# Nanobody replacements against a DUF779 domain-containing protein

The target is a DUF779 domain-containing protein from Actinomycetes: MDPRPLTPRERAVLDALLDSTDGTLRSQAAGVRVVGTCGCGCPSIDFEPGYGLGMTVRADAVVRGTPAGLFLYSVKDQRRGEVLGGIEWDSVEDTDPPEFPSPDLLDIPPRR

The starting nanobody, numbered sequentially rather than by an antibody scheme: EVQLVESGGGLVQAGGSLRLSCVASGITLGNGLMAWYRQPPGNERDWVATILRDATGYADSVKGRFTVSRDNAKNTLYLQMNSLEPEDTATYYCWDNQNRIWGQGTLVTVSS

Structure prediction before any mutation:
């Protein structure tokens, strides 16, 4: 897909997840664009072309009162080092929402 | 061959506690959402608790009484169940979302 800007909801969720991190990737947040989606109807977004074996989870959250969650991950690029990789939606149920929930509905633990 | 095996169920009086275990074999846990579900006799399977990496979530009916945790070194998911009530009587199943497999279940019976 052609790169697109993050939607306001995607931006809000990214910012909320980044607030729970140590901040080392925060400077990349302004420059990320959506370059991939899952195609399955889930709201997952990628900021980098997918080579999933280098994925590192940097923050996660559960959606309050549901079996669903999501996580922010980074990937390692040989030229650029560690970069924001995307936000992955993770749910047991077959019905995925068309967009991420509001950050107000996320329980995000603090990171050390 | 990939399997999840639950254990730790049994008969317990109301107010009591049990700790359930879900041991994985043929896979390494730690990279995705896992959950506990329960199926009361004659009813549908209901969500109980979810764990991602650090984030945990609970159904309202068990919040404050149940605690989900994971020990990746032992390849095991746990459910600590305190202040048990007769309404907690069910077969408890673990779920690994990455591999999309259920365990065989362990029966918990809470007597009044």
């Amino acid at each position: 897909m052609d790169p697109r800007p993050l939607t306001p909801r995607e931006r809000a969720v990214l910012d909320a997840l980044l607030d729970s991190t140590d901040g080392t990737l925060r400077s990349q947040a302004a420059g990320v664009r959506v370059v991939g989606t899952c195609g399955c109807g889930c709201p997952s977004i990628d900021f980098e072309p997918g080579y999933g074996l280098g994925m590192t989870v940097r923050a996660d959250a559960v959606v309050r009162g549901t079996p669903a969650g999501l996580f922010l991950y980074s990937v390692k690029d040989q030229r650029r080092g560690e970069v924001l990789g995307g936000i992955e939606w993770d749910s047991v149920e077959d019905t995925d929402p068309p967009e991420f929930p509001s950050p107000d509905l996320l329980d995000i633990p603090p990171r050390r | 061959e990939v399997q999840l095996v639950e254990s730790g169920g049994g008969l317990v009086q109301a107010g009591g506690s049990l700790r359930l275990s879900c041991v994985a074999s043929g896979i390494t846990l730690g990279n995705g959402l896992m959950a506990w579900y329960r199926q009361p006799p004659g009813n549908e399977r209901d969500w109980v608790a979810t764990i991602l990496r650090d984030a945990t979530g609970y159904a309202d009916s068990v919040k404050g009484r149940f605690t989900v945790s994971r020990d990746n070194a032992k390849n095991t998911l746990y459910l600590q169940m305190n202040s048990l009530e007769p309404e907690d009587t069910a077969t408890y199943y673990c779920w690994d979302n990455q591999n999309r497999i259920w365990g065989q279940g362990t029966l918990v019976t809470v007597s009044s």

Every structure and effect described here comes from computational prediction, not from measurement.

## CDR2 and the flanking loops

Does A55->L in the binder's CDR2 improve binding, or is it a liability? It is predicted to be a severe liability. A55 lies against target D60, A61 and P109 and makes a backbone hydrogen bond to D60. With leucine, the model cannot place the binder reliably, which suggests that a methyl group fits here and a bulky branch does not. The starting sequence remains the template, meaning the best design so far, on which each step builds.

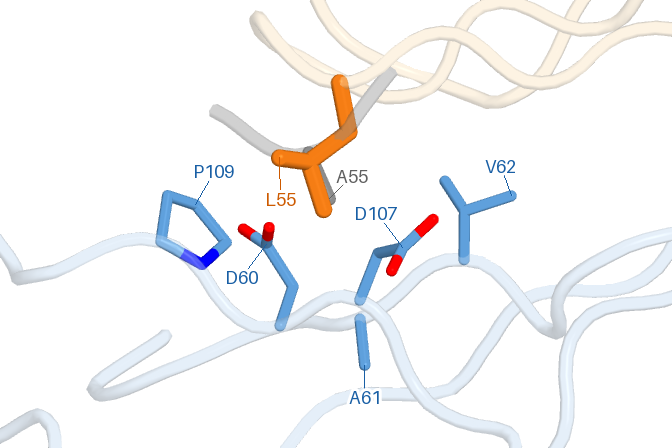
A55->L near target D60, A61 and P109, with the old side chain gray, the new one orange and target residues blue. The close-ups each come from a single predicted structure, whose polar contacts are dashed; only those that persist from model to model count as bonds in the text.

Is R53->F in CDR2 deleterious to binding? No, it is predicted to be advantageous. The arginine rests on target V57 but brings its positive charge close to target R111. Phenylalanine lies against both V57 and D60, and the binder's L52 shifts its contact from target D60 to F71. Removing the repulsion while offering a flat, nonpolar face probably explains the gain. F53 joins the template.

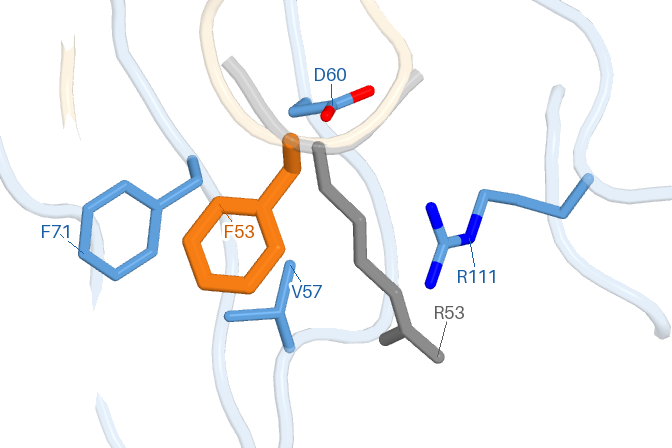
R53->F beside target V57, D60, F71 and R111.

Do F53->L and A55->L together make this a better binder? No, the prediction is for a much worse one. In the template, these CDR2 residues cover target V57, D60, A61, V62 and P109, but the variant has no dependable docking position. A55->L had the same effect alone, so this step says little about leucine at 53. Neither replacement is kept.

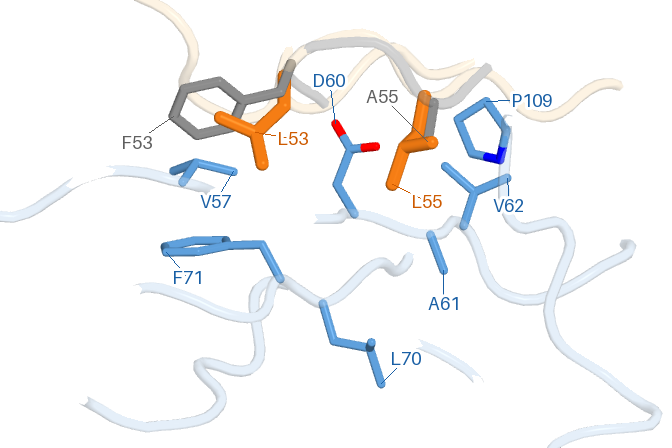
F53->L and A55->L laid onto the template's pose, near target V57, D60, A61 and P109.

Should I prioritize L33->F in CDR1 with F53->H in CDR2? No, predicted binding falls. F33 keeps leucine's contacts with target A68 and D90 and extends to S91 and V92. H53 stays on V57 and D60, reaches F71 and forms a backbone hydrogen bond to D60. These added contacts do not explain the decline, and neither replacement can be blamed individually. The template stands.

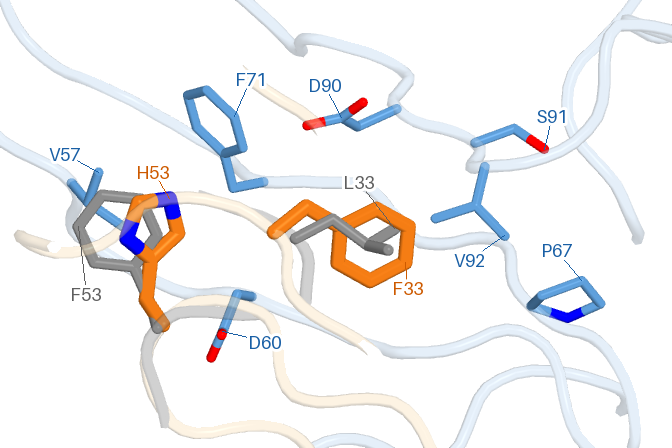
L33->F and F53->H among target V57, D60, F71, D90 and V92.

Would a variant with L52->V in CDR2 and N97->Y in CDR3 bind better or worse than the template? Far worse, by prediction, and its placement on the target is uncertain. L52 normally lies across target G69, L70 and F71. N97 hydrogen-bonds to target D90 and the S91 backbone while touching V92. Valine has less reach, and tyrosine is unlikely to reproduce the bonds of a compact amide, so either could contribute. Both are dropped.

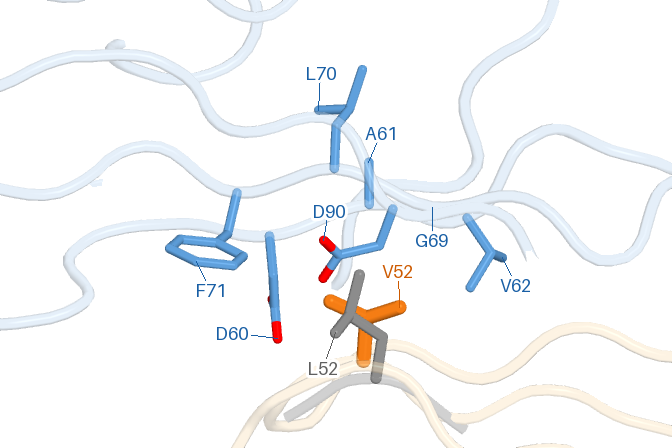
L52->V near target G69, L70 and F71.

Does L52->V alone improve binding, or is it a liability? It is a predicted liability, though a milder one than the pair. Valine only grazes target G69, L70 and F71, and a new hydrogen bond from the binder's T50 to the target P67 backbone does not compensate. Leucine's extra length seems necessary to reach this strand, so L52 stays. The comparison also suggests that N97->Y adds harm in the preceding step.

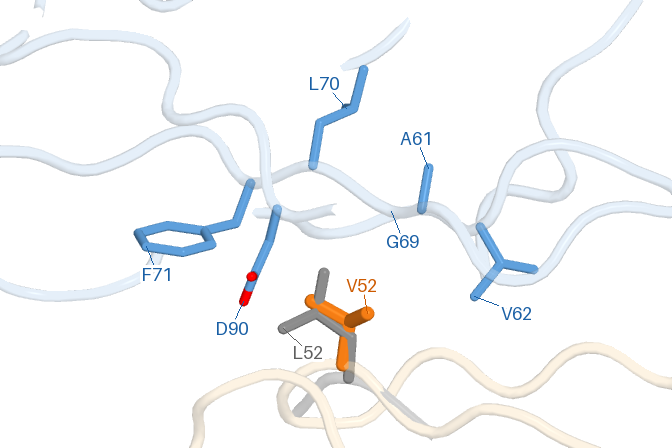
L52->V facing target V62, G69, L70 and F71.

## CDR3 at the edge of the interface

Is Q98->T deleterious to binding? No, it is predicted to be neutral. Neither glutamine nor threonine holds a lasting contact with the target, so exchanging one polar side chain for another has little to act on. The template keeps Q98.

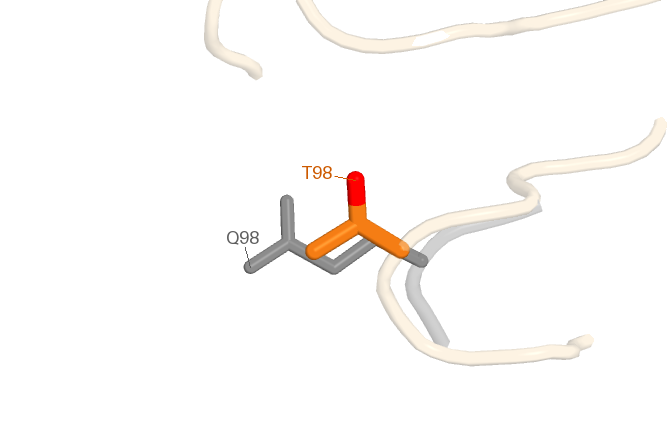
Q98->T, with no target residue close enough to be drawn.

Does R100->P make this a better binder? No, its predicted binding is about the same. The binder's R100 forms a salt bridge with target D94, whereas proline makes no consistent contact. The bridge appears to be worth little, perhaps because water competes well for charges at the edge of an interface. Proline is not carried forward.

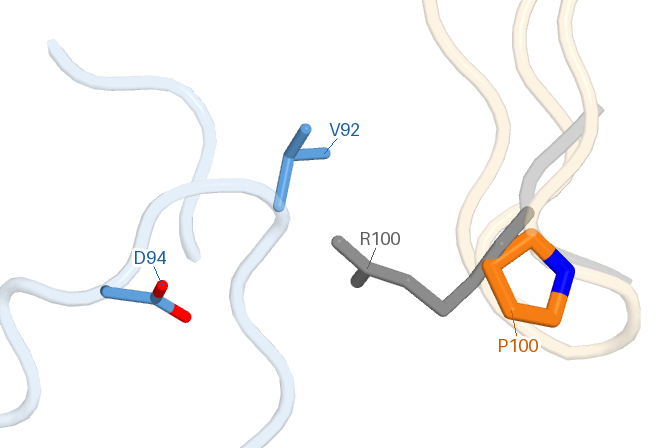
R100->P near target V92 and D94.

## The CDR2 face around target D60 and P67

Should I prioritize D54->R when choosing which binders to make? Yes, predicted binding rises. The binder's aspartate puts a negative charge near target D60. Arginine removes that conflict, retains the backbone hydrogen bond to D60 and the contact with P109, and adds a hydrogen bond to the target P110 backbone. It also lies against target R112, despite their like charges. Relief of the acidic pairing and a longer reach plausibly outweigh that cost. R54 enters the template.

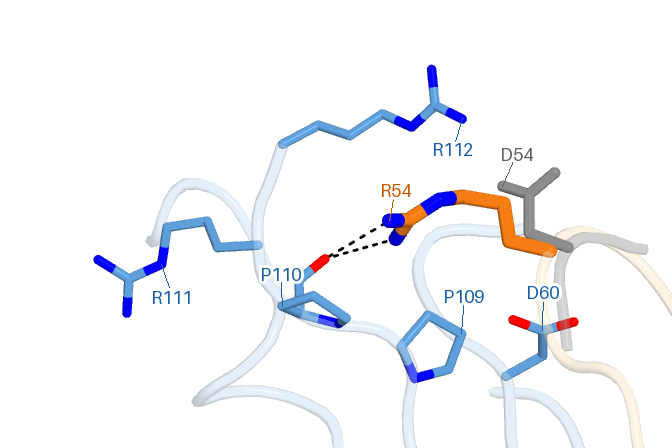
D54->R beside target D60, P109, P110 and R112.

Would the T50->Q variant bind better or worse than the template? It is predicted to bind far worse. Threonine sits against target P67. Glutamine keeps that contact, reaches V62 and hydrogen-bonds to the backbone of T66 and A68, so the contacts alone do not account for the loss. One possibility is that a long, polar side chain is costly to confine between proline and valine. The replacement is discarded.

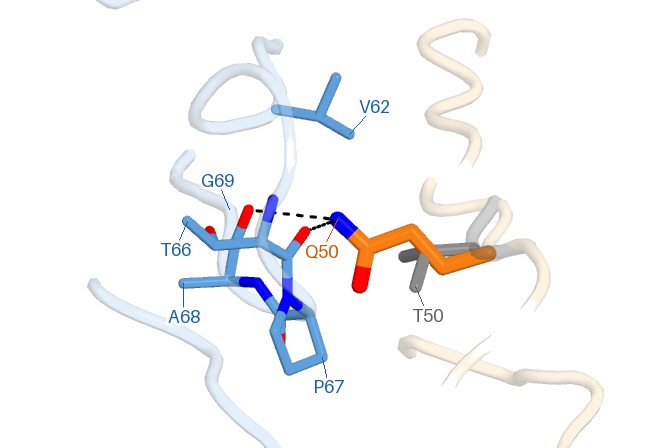
Q50 from T50->Q among target V62, T66, P67 and A68.

Does A55->V improve binding, or is it a liability? It is a major liability in the prediction. Valine preserves alanine's contacts with target D60, A61 and P109 and adds V62. Nearby, the binder's R54 gains a salt bridge with D60 and leaves target R112. No large loss of contact explains the result, but together with leucine it suggests that extra bulk at 55 disturbs the seating of the loop. Alanine stays.

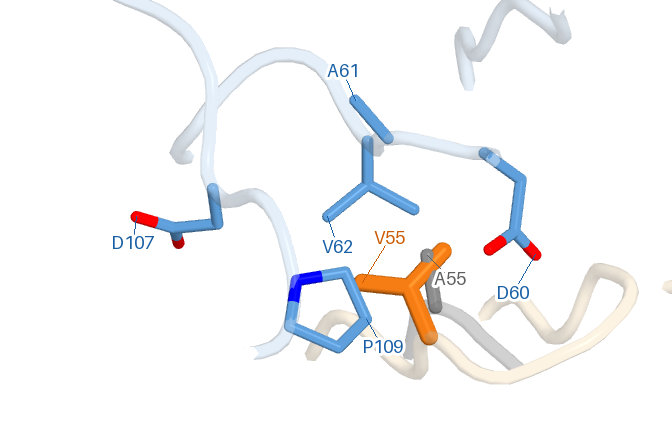
A55->V against target D60, A61, V62 and P109.

Is G32->H in CDR1 combined with R54->W in CDR2 deleterious? No, the pair is predicted to be neutral. G32 only brushes target D90, and histidine finds no stable partner. W54 keeps the backbone hydrogen bond to target D60 and the contact with R112, but trades P109 and P110 for V57, R58 and A59. Meanwhile, the binder's L33 loses its backbone hydrogen bond to D90. Position 54 may accept different large side chains, although opposing effects could be cancelling. The template is unchanged.

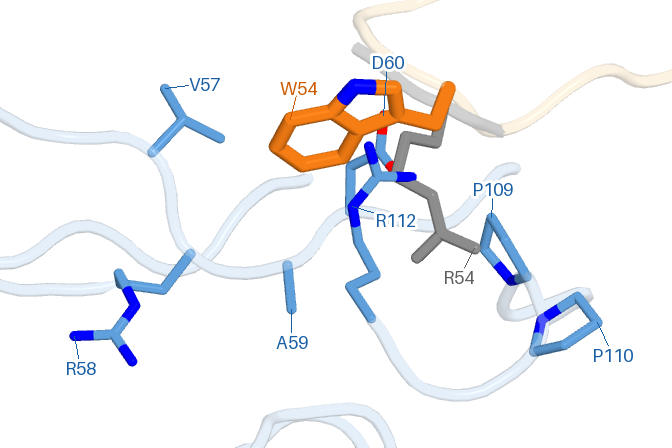
R54->W near target V57, R58, A59, D60 and R112.

Does F53->Y make this a better binder? No, it is computed to be no different. Both rings rest on target V57 and D60, and both residues make the backbone hydrogen bond to D60. The added hydroxyl gains no partner, suggesting that the shared ring does the work. F53 remains.

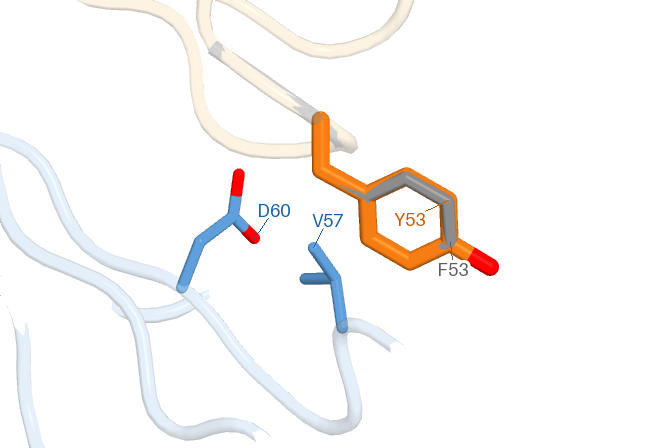
F53->Y over target V57 and D60.

Should I prioritize A55->S? No, predicted binding falls, though less steeply than with valine or leucine. Serine keeps alanine's contacts, touches target V62, and adds hydrogen bonds to D60 and the A61 backbone. Those bonds may not repay the cost of stripping water from a hydroxyl and fitting it into a tight space. The template retains A55.

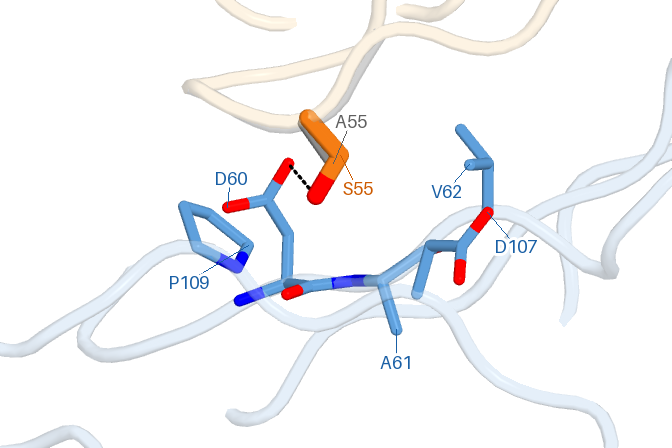
A55->S beside target D60, A61, V62 and P109.

Would a variant with T50->V in CDR2 and W95->Y in CDR3 bind better or worse than the template? Better, according to the prediction. Valine is close to threonine in shape but wholly nonpolar, and it contacts target V62 as well as P67. Tyrosine takes over tryptophan's contact with target V92. Elsewhere, the binder's L33 gains target S91, and L52 gains F71 and D90. A closer hydrophobic fit is plausible, but the benefit cannot be assigned to either replacement alone. Both join the template.

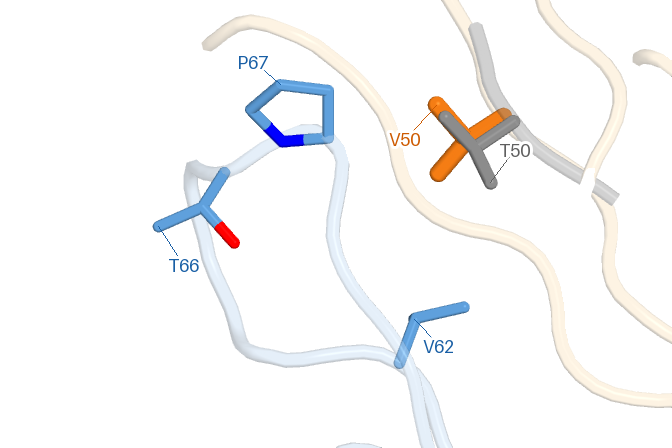
T50->V beside target V62, T66 and P67.

Does A55->K with T56->M improve binding, or is it a liability? This CDR2 pair is predicted to be a severe liability, and the model finds no trustworthy arrangement for the complex. T56 makes only glancing contact with target V62, whereas A55 fits closely against D60, A61 and P109. Lysine might seem a natural partner for D60, but the other replacements at 55 suggest that it has no room. Methionine's share is unknown, and neither is adopted.

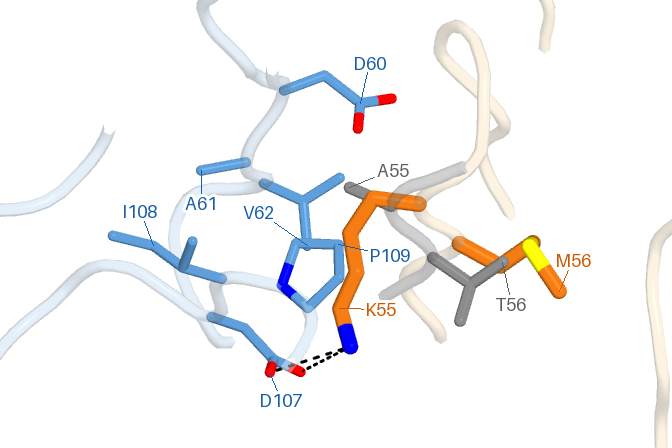
A55->K and T56->M near target D60, A61, V62 and P109.

Is F53->L on its own deleterious? Yes, it is predicted to weaken binding. In the current template, phenylalanine spans target V57, D60 and F71. Leucine keeps the backbone hydrogen bond to D60, but its side chain rests only on V57. Since tyrosine is tolerated, this site seems to prefer a broad aromatic face to a merely hydrophobic group. F53 is retained.

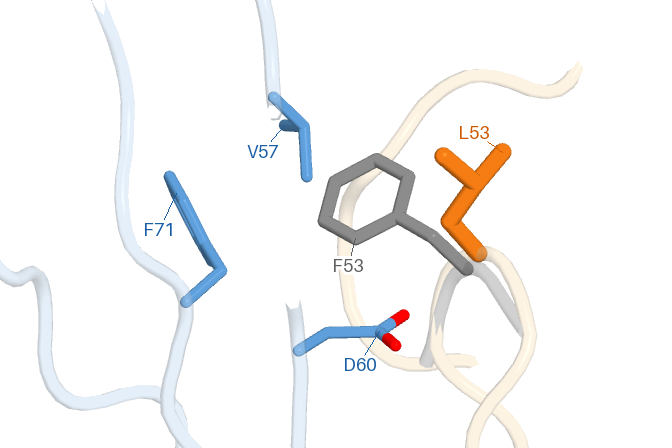
F53->L near target V57, D60 and F71.

Do L33->R in CDR1 and V50->N in CDR2 make this a better binder? No, a far worse one is predicted. R33 forms a salt bridge with target D90 and hydrogen-bonds to the P67 and D90 backbones, but gives up leucine's contact with S91. N50 exchanges nonpolar contact with target V62 and P67 for a hydrogen bond to the P67 backbone. The binder's L52 also comes away from target L70, F71 and D90. The new polar bonds apparently cannot offset the lost packing, though the two replacements are not separated. Both are rejected.

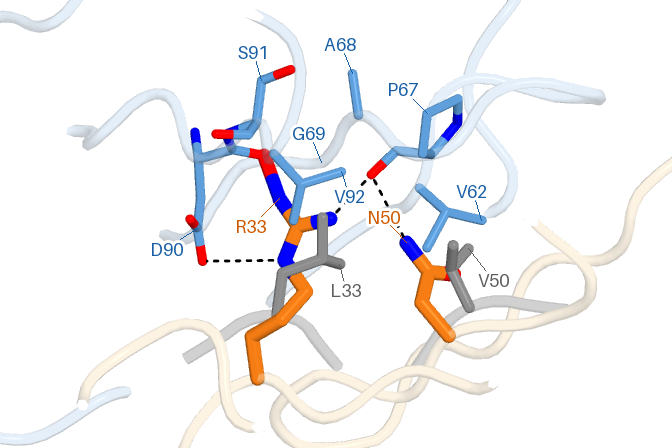
L33->R and V50->N among target V62, P67, D90 and S91.

## The whole interface

The best design carries T50->V, R53->F, D54->R and W95->Y. It is predicted to bind far better than the starting nanobody, and its interface is modelled with confidence.

Its sequence is: EVQLVESGGGLVQAGGSLRLSCVASGITLGNGLMAWYRQPPGNERDWVAVILFRATGYADSVKGRFTVSRDNAKNTLYLQMNSLEPEDTATYYCYDNQNRIWGQGTLVTVSS

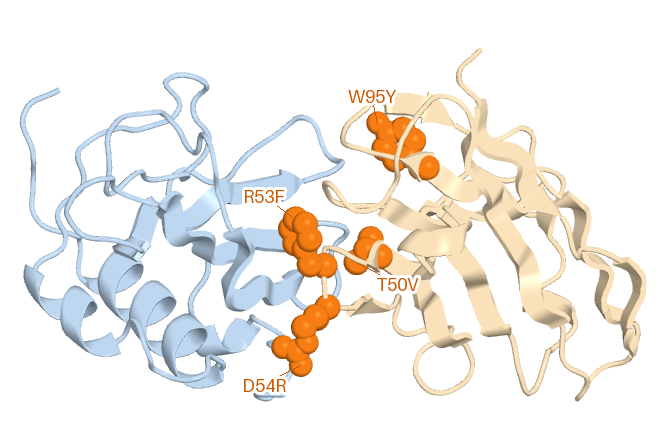
The final complex, with the target pale blue, the binder pale orange and the side chains that differ from the start as orange spheres.

The predictions favor a closely fitted, largely nonpolar CDR2, with backbone hydrogen bonds from binder positions 53 to 55 to target D60. Position 50 suits a compact side chain against target V62 and P67, although valine's benefit appears only alongside Y95. Position 52 needs leucine's reach to target G69, L70 and F71. Position 53 favors phenylalanine or tyrosine over target V57 and D60. At 54, arginine reaching the target's C-terminal tail is preferred to aspartate. Position 55 is the most restrictive, with alanine ahead of every alternative tried.

Around this core, the binder's L33 contacts target D90 and S91, and N97 hydrogen-bonds to the same pair. Y37 and Y95 cover target V92, while W47 lies on the target's G65 to P67 loop, though the framework residues Y37 and W47 are never varied. Binder positions 98 and 100 appear to matter little.

The predictions argue against enlarging 55, shortening 52, swapping the ring at 53 for leucine, or putting a polar amide at 50. They also discourage arginine at 53 near target R111 and aspartate at 54 near target D60. On this surface, extra hydrogen bonds and salt bridges are not predicted to make up for a side chain that fits poorly.